The target is an ABM domain-containing protein from Gammaproteobacteria.

Target sequence: MSKVILQGHILVPDNDLETVTKALVVHKELTLEEPGCIVFRVSQSTLQPNRFEVYEEFTSREAFEAHQQRIKASEWGEISKNVTRHYQVTDVPTS

Starting minibinder: LEELIRAARALIEYYVAVLRYLTEAMEELEDIATLVVRMYRAGEISEEEFQRQFSYYFGLIEEHFVYRSAAFSILQALVPLLYALEEEYRRRNR

Co-folded model of the target and the binder:
């Protein structure tokens, strides 16, 4: 059994910043309700408002991939289509 | 060999806990930095006080970024090490 950990940041274009920031509130709520989501933290940098730090944990690769599929088909996916994503992802064995 | 496997598993668990801690700490530091900005904009602290406090908390945020990046890299190295040790253990015990 392996947990999935994702860490990194996103860069939001100036033109999309207000819209993406508002949409993140709902996106976080929906993600935290998904089966297998353990941690989902997104926070805006004070110095660089276009930069948001991201940290995620999912109970399994299956749960992580289900999350990716939901995003792909969602309103969040459309709103965030111009956001660039800079992530590192690793599978971590669980005892 | 079993001792090495046990140690690797403990280290993996330790670094996951470190990642969580640093993420939470950075969020708290960002909240404080935001408050400092709001206080300055409201005229509650001088520009000199703003520069001093903002630089202090931003410096802590940058240090936490460095620590978290290093912890993630260590975690990424520990996982394949654990799998290699477990494979060797299985080979010896067939």
């Amino acid at each position: 059994m392996s947990k999935v950990i994702l860490q990194g940041h996103i860069l939001v274009p100036d033109n999309d910043l207000e819209t993406v920031t508002k949409a993140l509130v709902v996106h976080k709520e929906l993600t935290l309700e998904e089966p297998g989501c353990i941690v989902f933290r997104v926070s805006q940098s004070t110095l660089q408002p276009n930069r948001f730090e991201v940290y995620e944990e999912f109970t399994s690769r299956e749960a992580f991939e289900a999350h990716q599929q939901r995003i792909k088909a969602s309103e969040w996916g459309e709103i965030s289509k111009n956001v660039t994503r800079h992530y590192q992802v690793t599978d971590v064995p669980t005892s | 060999l079993e001792e090495l496997i046990r140690a690797a598993r403990a280290l993996i668990e330790y670094y996951v806990a470190v990642l969580r801690y640093l993420t939470e700490a950075m969020e708290e530091l960002e909240d404080i930095a935001t408050l400092v900005v709001r206080m300055y904009r409201a005229g509650e602290i001088s520009e000199e006080e703003f520069q001093r406090q903002f630089s202090y908390y931003f410096g802590l945020i940058e240090e936490h970024f460095v620590y978290r990046s290093a912890a993630f890299s260590i975690l990424q190295a520990l996982v394949p090490l654990l799998y290699a040790l477990e494979e060797e253990y299985r080979r010896r015990n067939r």

All structures and binding effects here are model predictions, and experiments might show something different.

Q: The binder's Thr34, in helix 1, hydrogen bonds to the target's Thr46. Give me a call on p.Thr34Arg: keep, cut, or indifferent?

A: Keep; predicted binding improves, and this variant becomes the parent, the design that the next step builds on and is compared with. Arg34 rests against target Thr46 and hydrogen bonds to the backbone of target Gln44. Its length probably helps, reaching a backbone group that threonine cannot.

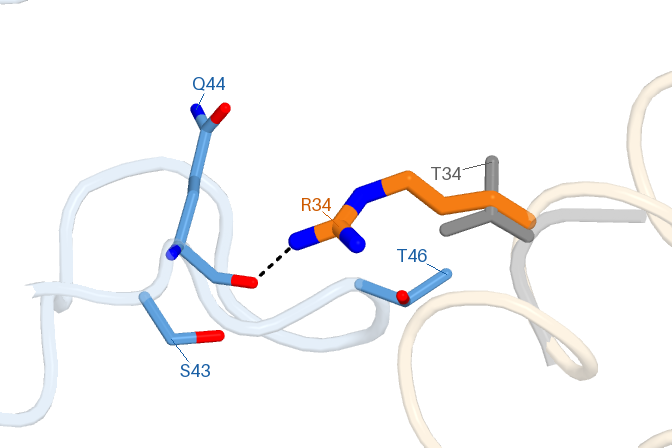
The p.Thr34Arg site, with the old side chain in gray, the new one in orange, and target Ser43, Gln44 and Thr46 in blue. In every panel, a dashed line is a polar contact in that particular model; some don't hold up in repeat predictions, and the text doesn't count them.

Q: In helix 2, the binder's Phe58 lies against Leu47 in a target loop. Does p.Phe58Glu weaken or strengthen binding?

A: Neither; computed binding is about steady, and the parent stays. Glu58 only grazes target Thr46 and Leu47, which suggests that the ring's packing contributes little.

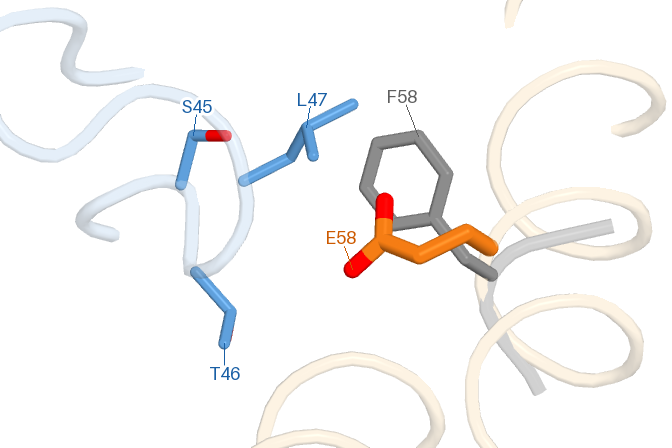
The p.Phe58Glu site with target Ser45, Thr46 and Leu47.

Q: The binder's Arg9, in helix 1, just brushes the target's tail at Pro93, Thr94 and Ser95. How would p.Arg9Tyr change engagement with the target?

A: It greatly weakens predicted engagement, so the parent is retained. The variant has no reliably modelled binding position. A flexible cation gives way to an aromatic ring, but arginine's faint contacts do not explain so large a loss.

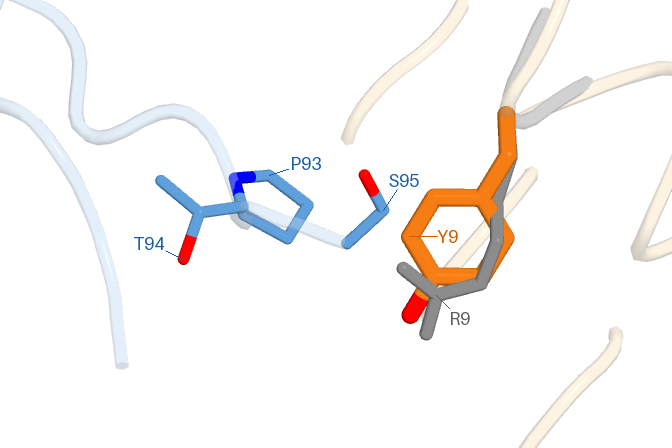
The p.Arg9Tyr variant laid onto the parent's pose, with target Pro93, Thr94 and Ser95.

Q: In helix 2, the binder's Arg68 touches and hydrogen bonds to target Gln7 and forms a salt bridge with target Glu53. Binder Val79 sits against target Val92 and Pro93. True or false: p.Arg68Leu + p.Val79Tyr would boost affinity.

A: False; predicted affinity falls sharply, and neither mutation is kept. No dependable complex emerges. Leucine cannot make arginine's polar bonds, and tyrosine may crowd the space valine fills, but this step cannot separate the effects.

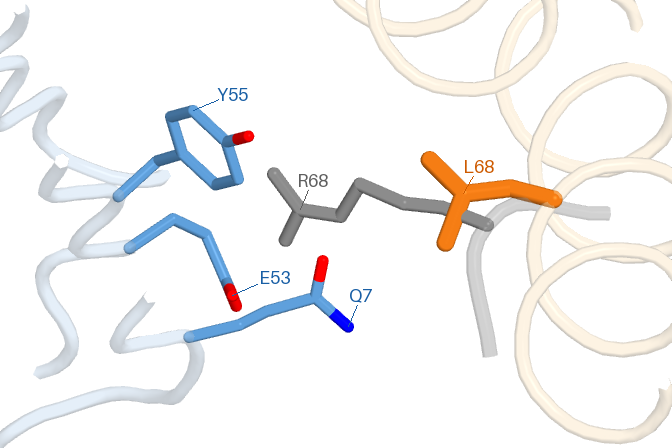
The p.Arg68Leu site, with the variant laid onto the parent's pose beside target Gln7, Glu53 and Tyr55.

Q: Take binder Arg68 again, bonded to target Gln7 and Glu53, along with binder Phe72, which covers Gln7, Gln88 and Thr90 on the target's strands. Your call on p.Arg68Lys + p.Phe72Val: keep, cut, or indifferent?

A: Indifferent; modelled binding is roughly flat, and the parent stands. Both new side chains touch target Gln7, but the salt bridge and the other old contacts disappear. Elsewhere, binder Arg9 gains a hydrogen bond to the backbone of target Thr94, and binder Gln76 gains one to target Thr90. These bonds, and the positive charge that lysine preserves, may offset the losses.

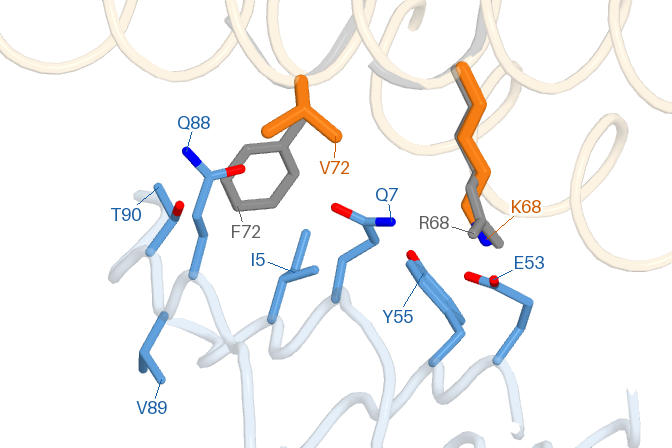
The p.Arg68Lys + p.Phe72Val sites with target Ile5, Gln7, Glu53, Tyr55, Gln88, Val89 and Thr90.

Q: The binder's Leu75, in helix 2, nestles against target Val92. Does p.Leu75Asp weaken or strengthen binding?

A: It weakens predicted binding severely and is dropped. The binder can no longer be placed with confidence. The likely cost is stripping water from a carboxylate beside a nonpolar valine that offers no bond in return.

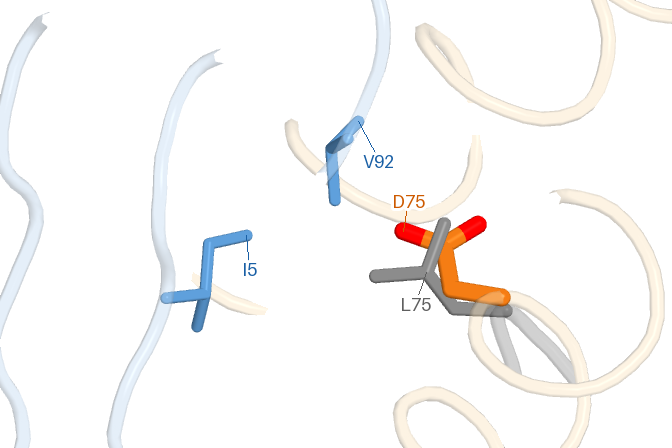
The p.Leu75Asp site with target Ile5 and Val92.

Q: In helix 1, the binder's Arg20 leans on target Tyr55 and Glu57, forming a salt bridge with the latter, and lies near the target's positive Lys3. How would p.Arg20Glu change engagement?

A: It leaves computed engagement about unchanged, so the parent keeps arginine. Glu20 still touches both target residues but now faces a like charge in Glu57. Relief from repulsion by target Lys3 may balance the lost salt bridge.

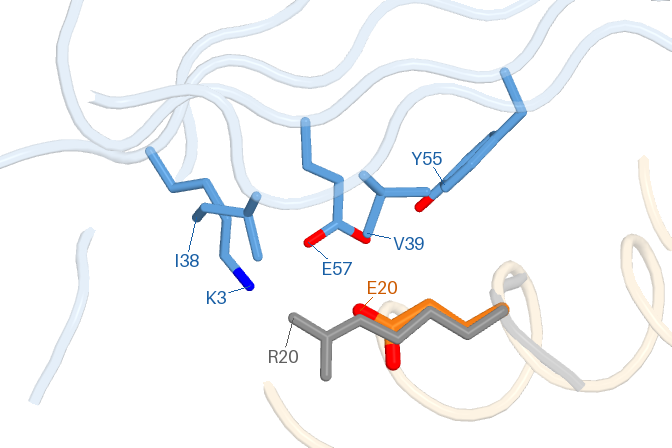
The p.Arg20Glu site with target Lys3, Ile38, Val39, Tyr55 and Glu57.

Q: Return to binder Phe58 and its contact with target Leu47. True or false: p.Phe58Ser would raise affinity.

A: False; predicted affinity stays about level, and the parent is unchanged. The small Ser58 makes no lasting contact with the target, again suggesting that the phenyl ring is dispensable.

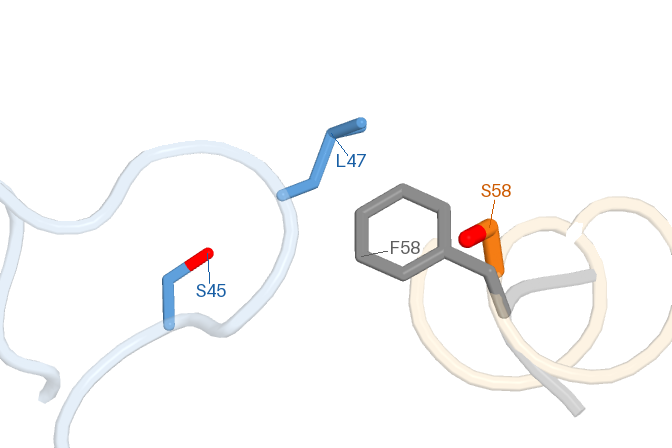
The p.Phe58Ser site with target Ser45 and Leu47.

Q: The binder's Glu30, in helix 1, touches target Ser45 and hydrogen bonds to the side chain and backbone of target Thr46. Binder Arg20 pairs with target Glu57. Keep, cut, or indifferent on p.Arg20Glu + p.Glu30Gln?

A: Cut; modelled binding worsens. Glu20 again sits by the negative target Glu57, while Gln30 keeps the hydrogen bonds but loses touch with target Ser45. Since p.Arg20Glu alone is neutral, suspicion falls on p.Glu30Gln or the combination. An uncharged amide may accept the loop's hydrogen bonds less strongly than a carboxylate.

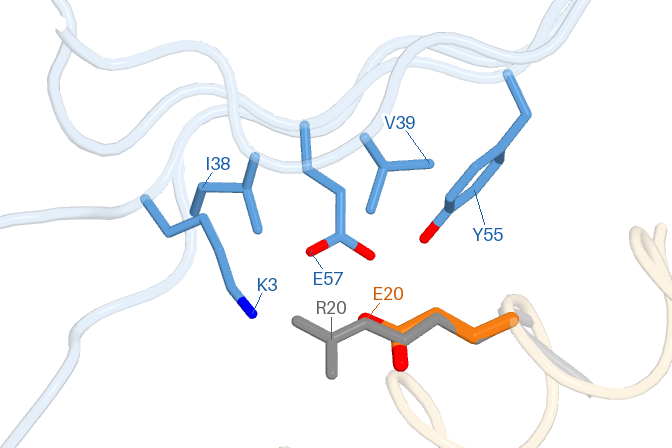
The p.Arg20Glu site in this pair, with target Lys3, Ile38, Val39, Tyr55 and Glu57.

Q: Stay with binder Glu30 and its contacts with target Ser45 and Thr46. Does p.Glu30Tyr weaken or strengthen binding?

A: It weakens computed binding by a wide margin and is discarded. Tyr30 merely skims the target from Ser43 to Thr46, and the hydrogen bonds are gone. This loop seems to favor a compact, charged acceptor over a bulky ring.

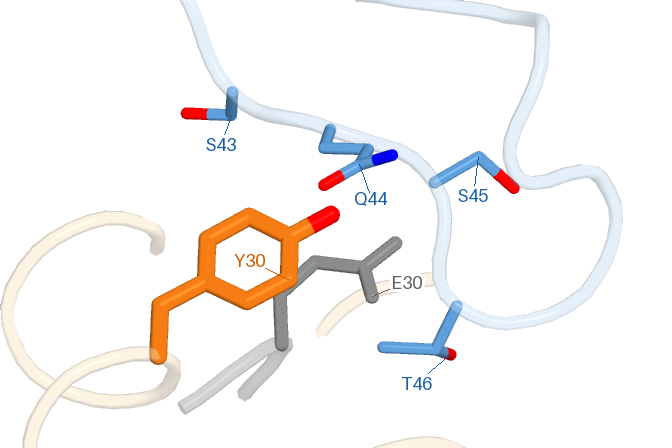
The p.Glu30Tyr site with target Ser43, Gln44, Ser45 and Thr46.

Q: Binder Arg68 still links target Gln7 and Glu53. How would p.Arg68Ser alone change engagement?

A: Predicted engagement becomes far weaker, and arginine stays. No trustworthy arrangement of the complex appears. Serine is probably too short to reach either partner. Given the leucine and lysine variants, a long, positive side chain looks important here, although both of those carry a second mutation.

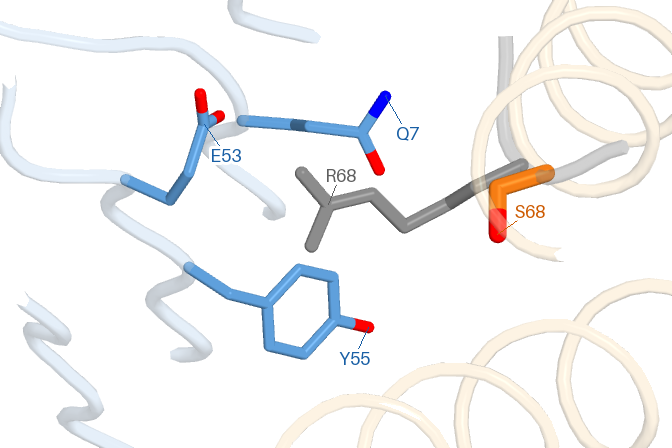
The p.Arg68Ser variant laid onto the parent's pose, with target Gln7, Glu53 and Tyr55.

Q: The binder's Glu27, in helix 1, lies against Arg41 and Ser43 on a target strand, forming a salt bridge with the arginine. True or false: p.Glu27Asn would boost affinity.

A: False; expected affinity goes down, and the mutation is left behind. Asn27 hydrogen bonds to target Ser43 but loses the salt bridge, and binder Arg20 slips off target Tyr55. The missing charge is a likely cause.

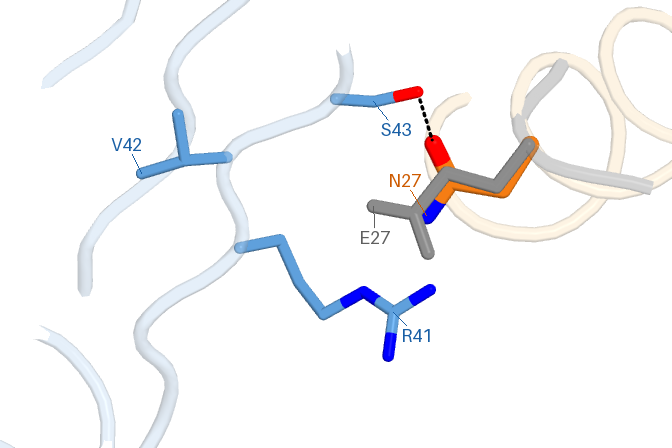
The p.Glu27Asn site with target Arg41, Val42 and Ser43.

Q: The binder's Glu13, in helix 1, hydrogen bonds to Ser95 at the target's tip. What is your call on p.Glu13Asp: keep, cut, or indifferent?

A: Indifferent; predicted binding hardly moves, and the parent holds. The shorter Asp13 scarcely reaches target Ser95, so that bond is probably worth little, as is common at a chain's end.

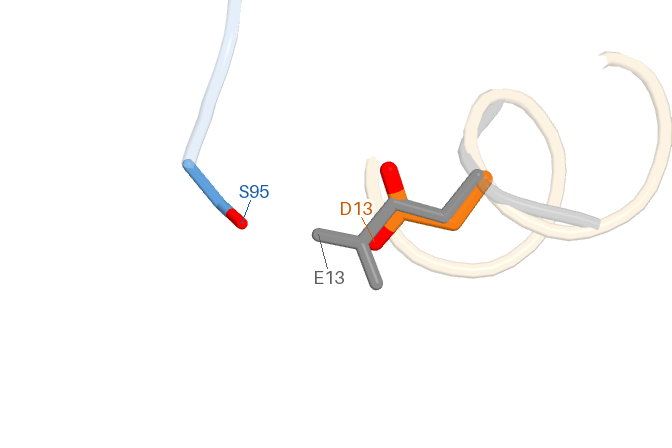
The p.Glu13Asp site with target Ser95.

Q: In helix 1, binder Leu19 rests on target Tyr55, while binder Glu27 pairs with target Arg41. Does p.Leu19Met + p.Glu27Gln weaken or strengthen binding?

A: It weakens modelled binding, and neither mutation goes forward. Met19 touches target Gln7 and Tyr55, and Gln27 replaces the salt bridge with a hydrogen bond. Binder Arg20 and Arg68 lose their packing against target Tyr55 and Gln7, respectively. The result fits a need for negative charge at binder position 27, though methionine may share the blame.

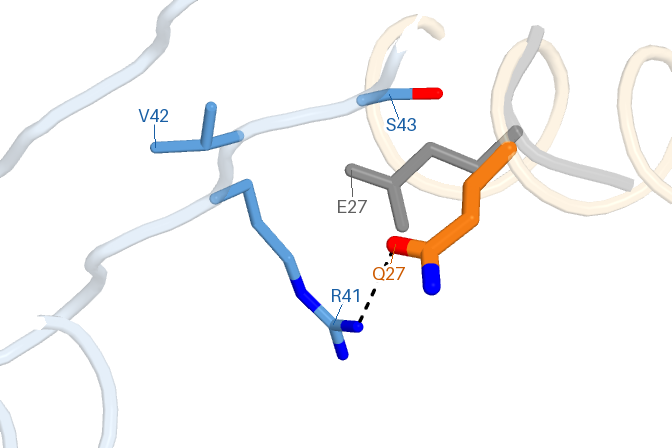
The p.Glu27Gln site with target Arg41, Val42 and Ser43.

Q: Binder Arg9 lightly touches the target's tail, and binder Phe58 meets target Leu47. How would p.Arg9Tyr + p.Phe58His change engagement?

A: It strengthens predicted engagement, and both mutations join p.Thr34Arg in the new parent. Tyr9 lies along target Pro93, Thr94 and Ser95. His58 keeps the contact with target Leu47 and adds a hydrogen bond to target Thr46, which a phenyl ring cannot make. Since p.Arg9Tyr alone fares far worse, histidine may steady a position in which tyrosine can pack. Histidine is not tried alone, so the gain belongs to the pair.

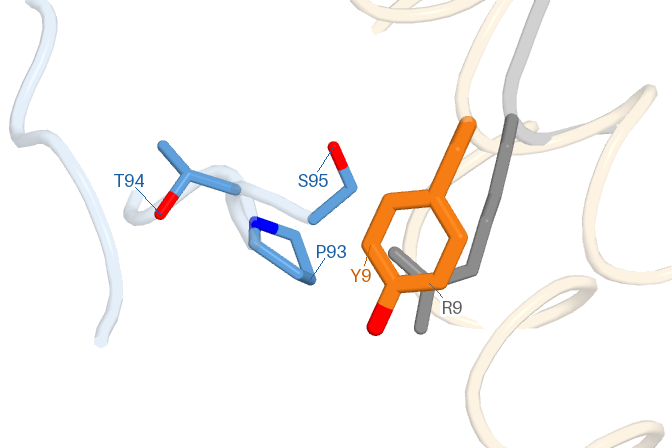
The p.Arg9Tyr site with target Pro93, Thr94 and Ser95.

Q: The binder's Phe65, in helix 2, sits against Glu53 on a target strand. True or false: p.Phe65Arg would raise affinity.

A: True; computed affinity goes up, and the mutation is carried forward. Arg65 lies near the target's positive Arg51, which does not explain the gain. Elsewhere, binder Met26 now touches target Glu53, and binder His58 and Arg68 hydrogen bond to the backbones of target Leu47 and Gly8, respectively. Binder Arg20 loses its packing against target Glu57 but keeps the salt bridge. The benefit may come from a small resettling of the interface.

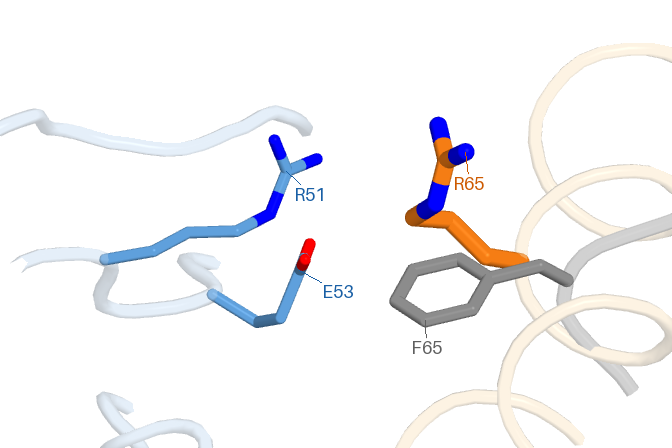
The p.Phe65Arg site with target Arg51 and Glu53.

The best design overall carries p.Arg9Tyr + p.Thr34Arg + p.Phe58His + p.Phe65Arg. It is predicted to bind far better than the start, with a confidently modelled interface.

Final sequence: LEELIRAAYALIEYYVAVLRYLTEAMEELEDIARLVVRMYRAGEISEEEFQRQFSYYHGLIEEHRVYRSAAFSILQALVPLLYALEEEYRRRNR

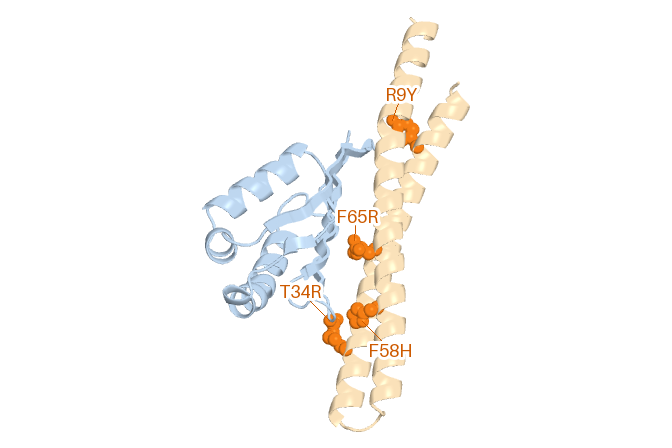
The whole final complex, with the target in pale blue, the binder in pale orange, and side chains that differ from the start as orange spheres.

Against the target's strands, the predictions favor a long, positive side chain at binder position 68, facing target Gln7 and Glu53. They also favor glutamate at binder position 27 for target Arg41, and a nonpolar residue at binder position 75 for target Val92. Around the target's Thr46 loop, they favor hydrogen bonding through binder Glu30 and Arg34. Binder His58 and Tyr9 are favored together, and binder Arg65 is favored for reasons that may be indirect.

Binder positions 13, 20 and 58 tolerate the single mutations tried. The predictions argue against removing the charge at binder positions 27, 30 or 68, putting a bulky ring at 30 or a carboxylate at 75, and introducing Tyr9 without His58.